# A minibinder meets a rhodanese-like domain

Our target was a rhodanese-like domain-containing protein from the Terrabacteria group. The site combined a largely hydrophobic helical surface with neighboring loops and the start of the chain.

Here is the target's sequence: MLASYEEVKATVEQQANASAVLIDSRSHDRYAGKVEPIDRIAGHIPGAVNYFWKEGLTDGTFKDSDMQRERFAAMNIDQPVIVYCGSGITATPNYIALKQAGYQHVKLYAGSYSDWISYPDNSVE

And here is the starting design, a helical minibinder of 79 residues: SFKKFAELEIKLIDVIIDAAKKKEHRKKLRKLRKAFKKLRDDPENLDENMKEVLKGFLEVLEGAEDDAEFYDQTKMLTN

Predicted complex (target, then binder):
């Protein structure tokens, strides 16, 4: 399933009351705003949590379902999740990892961080 | 829709194929493109098509680890 920009915007506007979790799949340094090699504005979508997509692998191999469930254990398995990255396909590993872990409501925001910052009224954290 | 997402990625991959100098890199990109074509054309098999996209993507990353020019060419895919 894909998440629209409007879905993501609504999730951000709901803040602590949001039912969906936004997951930033980029590296921690990009999430934290310490480096930004591609996009014009450093940071992350407000309220997003960070799960670097490479952490879905162990020794170059995709983690099994138990390992992925442990990785995401801080999140309720029934909770809706929206994954994003910069503007490419690096949200795909987390999309698959969450479904493998048994999350029922997983969406991909294909425009990702690049689309979010293209709107002048949107803030970042 | 995943069809629209896949169409955009196919167009980007075609530009990168045209610029790629090594036959091995073009082969990896064509495999990734094939996975996106399945995603575009077979909406009923979404989960398996996304797994094939992941597999093709990881092969492109492997090729980019040892080649700075290919890394630069593919970084819009890996954003």
């Amino acid at each position: 399933m894909l998440a629209s920009y409007e879905e993501v915007k609504a999730t951000v506007e709901q803040q602590a009351n949001a039912s969906a979790v936004l997951i930033d799949s980029r590296s921690h340094d990009r999430y934290a705003g310490k480096v930004e090699p591609i996009d014009r504005i450093a940071g992350h979508i407000p309220g997003a949590v960070n799960y670097f997509w490479k952490e879905g692998l162990t020794d170059g191999t995709f983690k099994d379902s138990d390992m992925q469930r442990e990785r995401f254990a801080a999140m309720n398995i029934d909770q809706p999740v929206i994954v994003y990255c910069g503007s490419g396909i690096t949200a795909t590993p987390n999309y698959i990892a969450l479904k493998q872990a048994g999350y029922q409501h997983v969406k991909l925001y294909a425009g990702s961080y690049s689309d979010w910052i293209s709107y002048p009224d949107n803030s970042v954290e | 829709s995943f069809k629209k997402f896949a169409e955009l990625e196919i167009k980007l991959i075609d530009v990168i194929i045209d610029a790629a100098k090594k036959k091995e890199h073009r082969k990896k990109l064509r495999k990734l493109r094939k996975a996106f074509k399945k995603l575009r054309d077979d909406p009923e098999n979404l989960d398996e098509n996304m797994k094939e996209v992941l597999k093709g993507f990881l092969e492109v990353l492997e090729g980019a680890e040892d080649d700075a020019e290919f890394y630069d060419q593919t970084k819009m895919l890996t954003n």

Every structure and outcome here was computed rather than measured, so take each binding effect as a prediction. Each variant was made from, and compared with, the best design so far, which I'll call the working design.

## Around the target's Ile89 and Thr90

The way I saw it, T78A, in the binder's fourth helix, was a non-event for predicted binding. Threonine and alanine both only grazed the target's Thr90, so there was probably little to lose. Thr78 stayed.

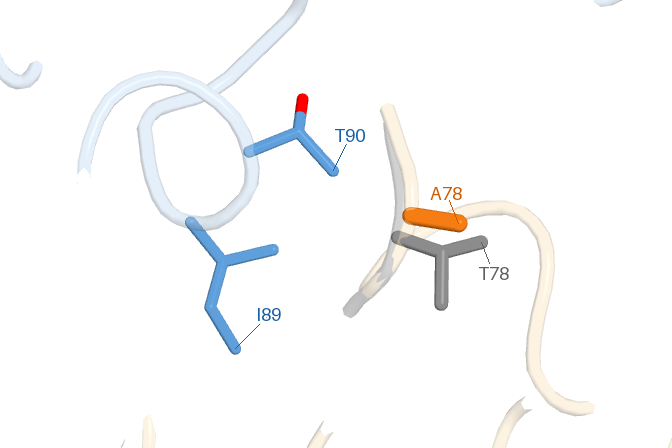
T78A beside target Ile89 and Thr90, with the old side chain gray, the new one orange and target residues blue. Each close-up shows one of several predicted models, with close polar atoms joined by dashes; the text counts only contacts that most of the models share.

What happened to predicted binding with F57Y, in the third helix, was that it went down. The binder's Phe57 had rested against the target's Trp53, Ile89 and Thr90, whereas the variant could not be placed reliably. Perhaps the added hydroxyl was costly to bury, but no dependable contacts could confirm that.

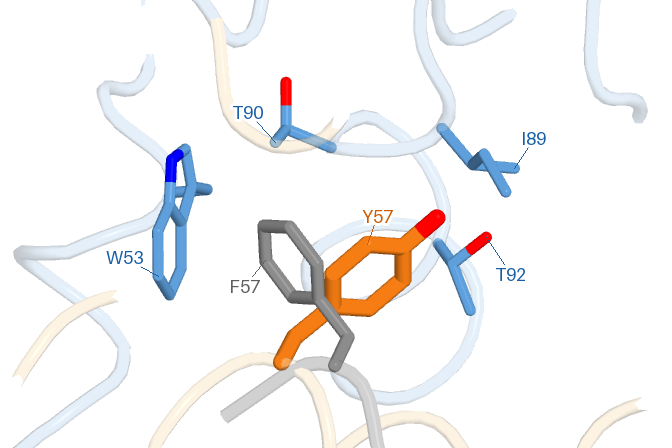
F57Y with target Trp53, Ile89, Thr90 and Thr92.

My note on F57L was that the design was expected to bind about as before. Leucine kept the target's Ile89 and traded Trp53 and Thr90 for Pro93, suggesting that another hydrophobic side chain could serve in this setting. The working design kept Phe57.

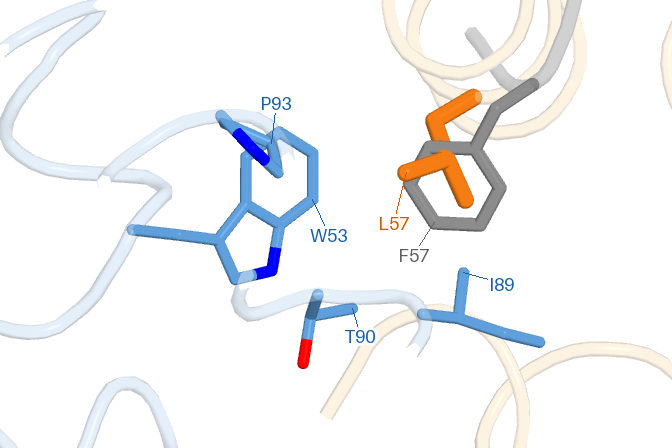
F57L with target Trp53, Ile89, Thr90 and Pro93.

## The binder's tail

As I saw it, N79L, at the binder's very end, was a predicted gain for binding. Asparagine had hydrogen-bonded to the target's Arg30, Ser87 and Ser114, with backbone bonds to Gly86 and Ser87. Leucine gave those up and lay against the target's Pro37 and Ile38. Covering that nonpolar patch may have been worth more than hydrogen bonds that compete with water, though contacts also shifted elsewhere: the binder's Leu46, Asp47 and Val53 reached the target's Met1, Tyr95 and Thr92, respectively. N79L was carried forward.

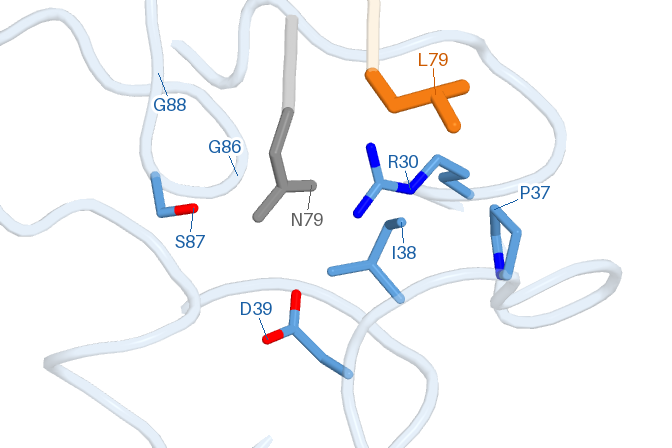
N79L with target residues including Arg30, Pro37, Ile38, Gly86 and Ser87.

With T78Y next door, modelled binding fell sharply. Threonine had brushed the target's Trp53 and Thr90, and tyrosine merely brushed Ile89 and Thr90, while the binder's Val53 lost the target's Thr92. The ring may have disturbed the fit, but these small shifts hardly explained so large a drop.

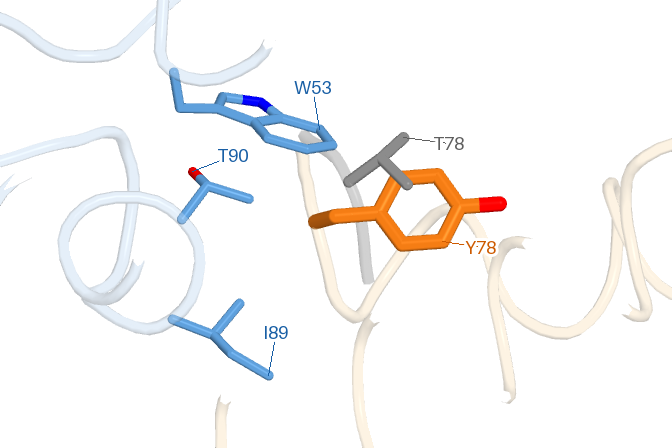
T78Y with target Trp53, Ile89 and Thr90.

## From the target's Tyr95 to its Trp53

For M50L, in the third helix, the prediction was a design that bound better. Leucine met the same target residues as methionine, Thr92, Tyr95 and Leu108, and the binder's Asp47 now also leaned against that tyrosine. Being less flexible, leucine plausibly filled the space while giving up less freedom. M50L joined the working design.

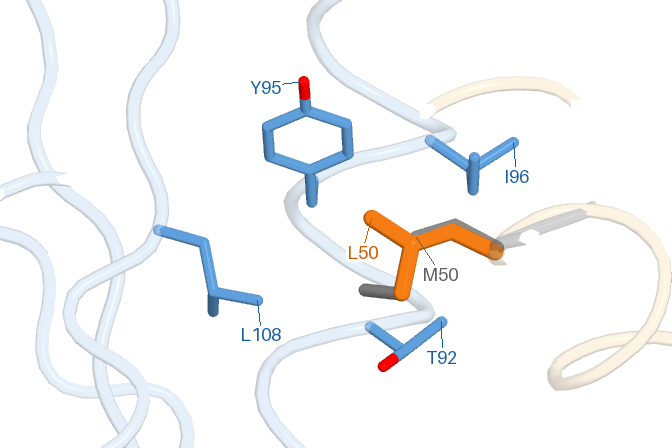
M50L with target Thr92, Tyr95, Ile96 and Leu108.

To my eye, T78F was a loss for predicted binding. The binder's Thr78 had by now settled against the target's Trp53, whereas phenylalanine only skimmed Trp53 and Thr90. The binder's Leu50 also lost the target's Leu108. Like tyrosine, this ring seemed to add bulk without finding a seat.

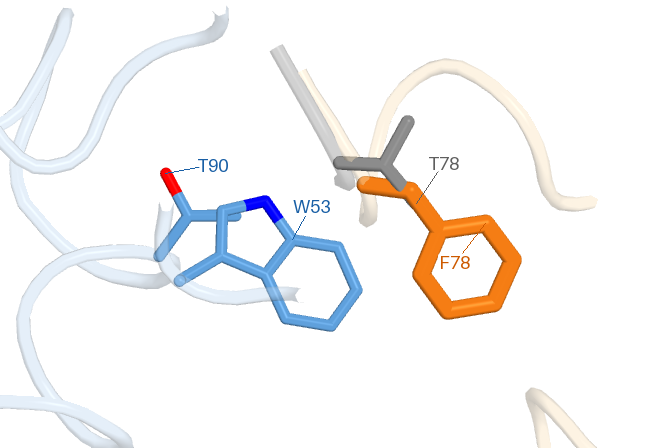
T78F with target Trp53 and Thr90.

What happened with F57N was that computed binding went down a long way. Phenylalanine had covered the target's Trp53, Ile89 and Pro93, and asparagine retained only Ile89. A short, polar amide was presumably a poor match for that broad, greasy surface.

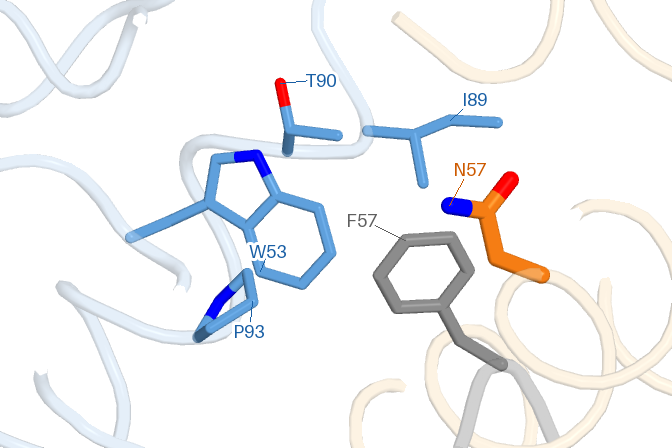
F57N with target Trp53, Ile89, Thr90 and Pro93.

## Along the binder's third helix

My annotation for L46Q was that it made the design bind far worse in the prediction. Leucine had nestled against the target's Met1 and Leu2, while glutamine made only glancing contact with Met1, Tyr95 and Lys99. The binder's Asp47 also lost its hydrogen bond to the target's Tyr95. I inferred that this end of the helix relied on a hydrophobic anchor.

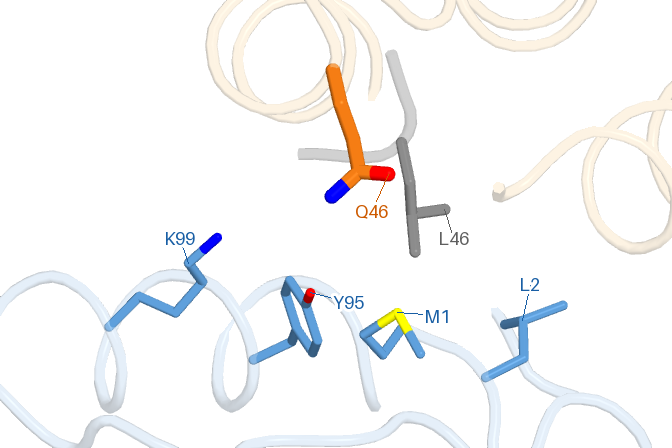
L46Q with target Met1, Leu2, Tyr95 and Lys99.

I read L54I as a large loss for predicted binding. Isoleucine kept the target's Phe62 and Pro93 but exchanged Ile96 for Thr92, and the binder's Leu32 and Leu46 lost the target's Ile89 and Met1, respectively. These side chains are isomers, so shape was the likely cause: isoleucine branches closer to the backbone, which alters its reach and suits a helix less well.

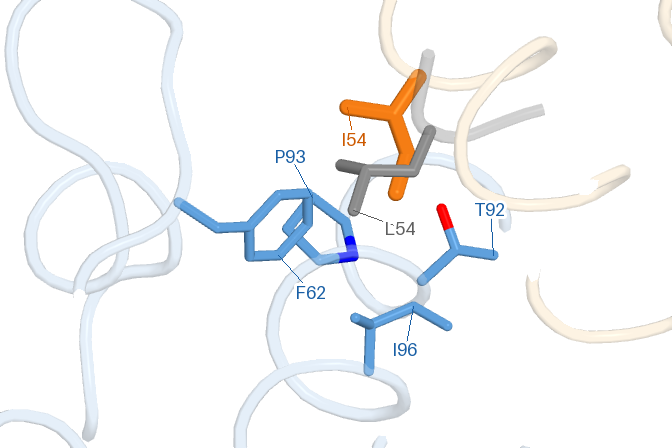
L54I with target Phe62, Thr92, Pro93 and Ile96.

## The helices surrounding the target's Ile89

With F36M, in the second helix, predicted binding went up. Both side chains touched the target's Ile89, and elsewhere the binder's Thr78 gained a backbone hydrogen bond to the target's Trp53. Flexible methionine may have let the helices settle more comfortably than a rigid ring did, though the local contacts left the reason open. F36M was carried forward.

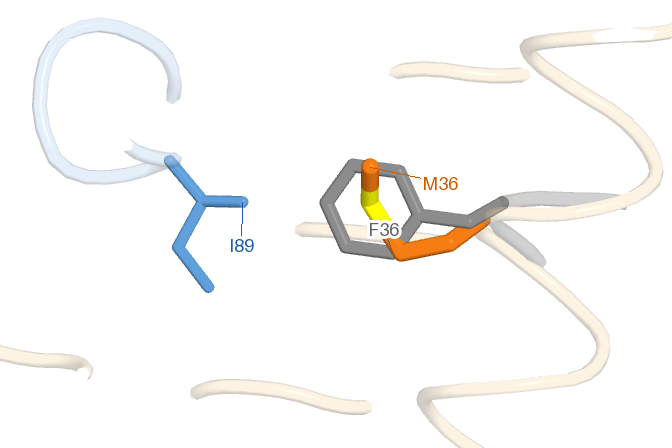
F36M with target Ile89.

The note on E9N, in the first helix, was that the design was expected to bind much worse. Glutamate had lain along the target's Gly88 and Ile89, but asparagine scarcely reached them or Ser87. The binder's Phe57 lost the target's Pro93, and the binder's Thr78 lost its new hydrogen bond. With no salt bridge involved, glutamate's length may have been what mattered.

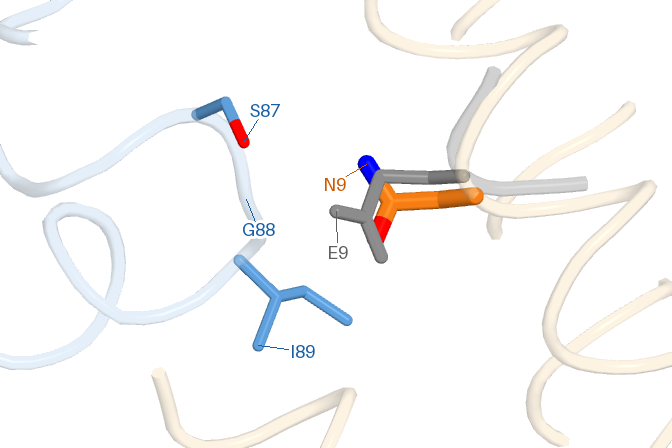
E9N with target Ser87, Gly88 and Ile89.

## The third helix's hydrophobic face

The way I saw it, F57Y, now tried on the updated working design, was a large predicted loss. Phenylalanine had contacted the target's Trp53, Ile89, Thr90 and Pro93, and the tyrosine variant again yielded no trustworthy arrangement of the complex. That was consistent with a snug site that had no place for a hydroxyl.

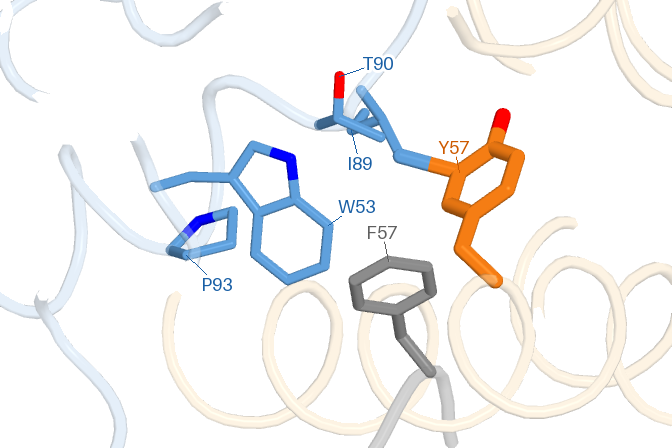
F57Y with target Trp53, Ile89, Thr90 and Pro93.

What happened to modelled binding with L46A was a steep fall. Leucine's hold on the target's Met1 and Leu2 disappeared, and alanine found no lasting contact. Being nonpolar was apparently not enough without the length to reach.

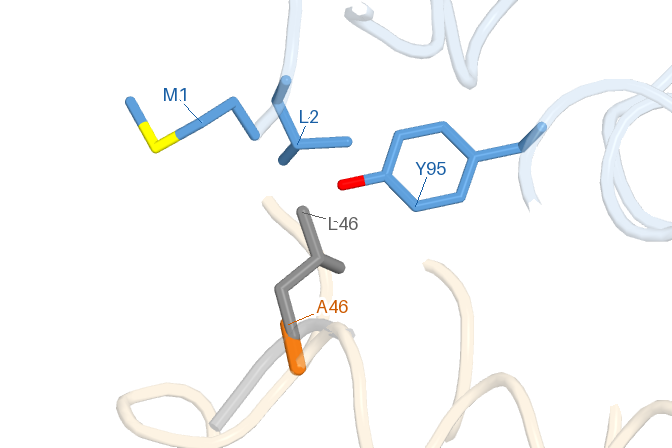
L46A with target Met1, Leu2 and Tyr95.

For F57L, revisited in this setting, the prediction was a design that bound worse. Leucine held the target's Trp53 and Pro93 but let go of Ile89 and Thr90, and the binder's Glu9 lost the target's Gly88. This replacement had been neutral in the starting design. Perhaps the ring, which now spanned more of the site, had become harder to replace.

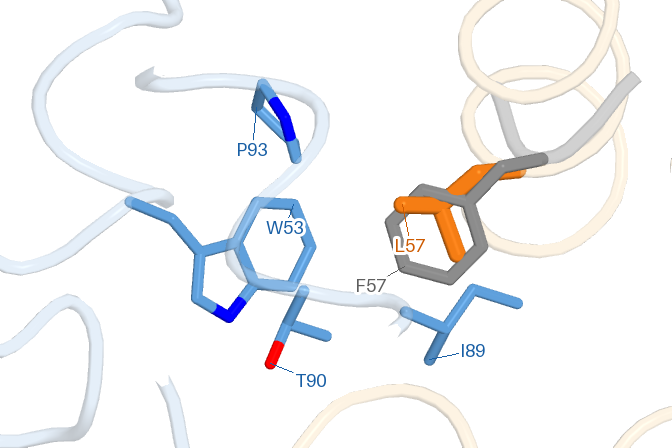
F57L with target Trp53, Ile89, Thr90 and Pro93.

I took L46Y to be a heavy loss for computed binding. Tyrosine touched the target's Met1 and hydrogen-bonded to its backbone, but gave up leucine's contact with the target's Leu2. Together with glutamine and alanine, it suggested that covering both target residues mattered more than adding a hydrogen bond.

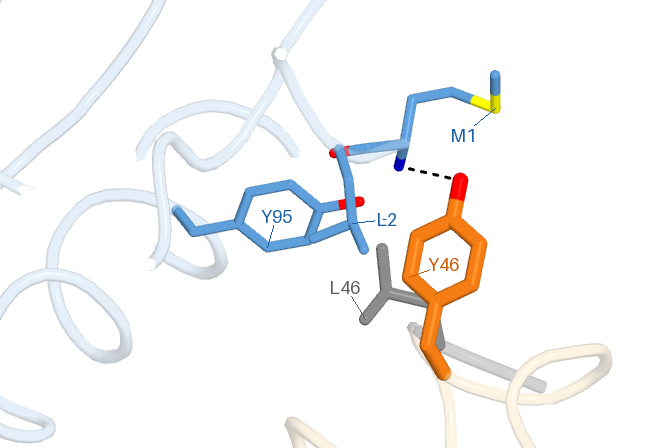
L46Y with target Met1, Leu2 and Tyr95.

With L54Q, predicted binding went far down. Leucine had sat among the target's Phe62, Pro93 and Ile96, while the variant's placement was too uncertain to read contacts from. My inference was that this hydrophobic pocket offered an amide nothing to replace the water it would shed.

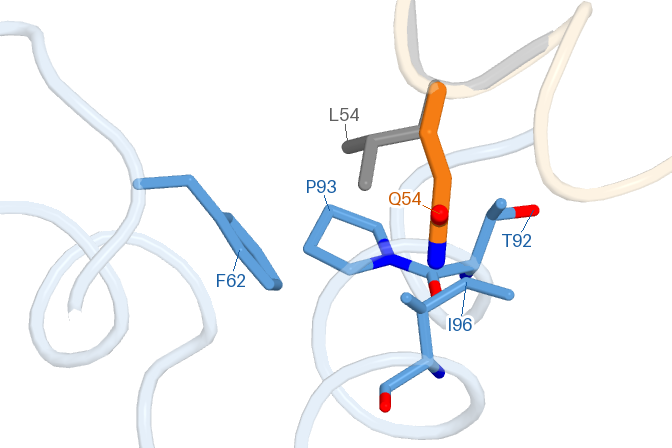
L54Q laid onto the earlier design's pose, with target Phe62, Thr92, Pro93 and Ile96.

## The whole interface

The best design carried N79L+M50L+F36M. It was predicted to bind far better than the start, and its interface was modelled with confidence.

Here is its sequence: SFKKFAELEIKLIDVIIDAAKKKEHRKKLRKLRKAMKKLRDDPENLDENLKEVLKGFLEVLEGAEDDAEFYDQTKMLTL

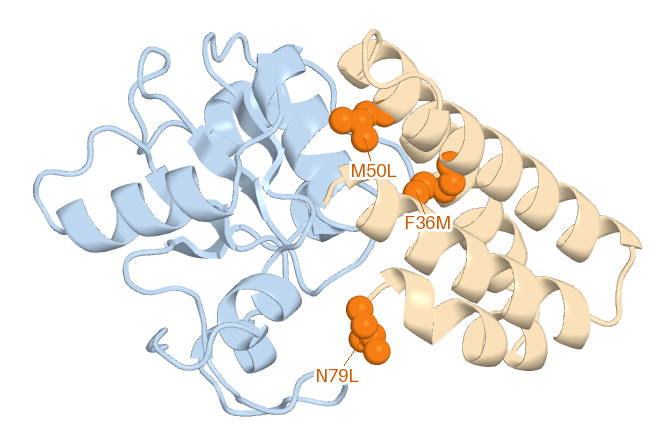
The final complex, with the target pale blue, the binder pale orange and side chains that differ from the start as orange spheres.

So what did this target want? The predictions favored a closely fitted hydrophobic face on the binder's third helix: Leu46 for the target's Met1 and Leu2, Leu50 for its Thr92, Tyr95 and Leu108, Leu54 for its Phe62, Pro93 and Ile96, and Phe57 for the surface around its Trp53 and Ile89.

Around that face, they favored the binder's long Glu9 and flexible Met36 beside the target's Ile89, a small residue at binder position 78, and a terminal leucine against the target's Ile38.

They argued against polar groups at binder positions 46, 54 and 57, shorter side chains at 9, 46 and, in the later setting, 57, and aromatic rings at 78. At 54, even moving the side chain's branch point was something to avoid.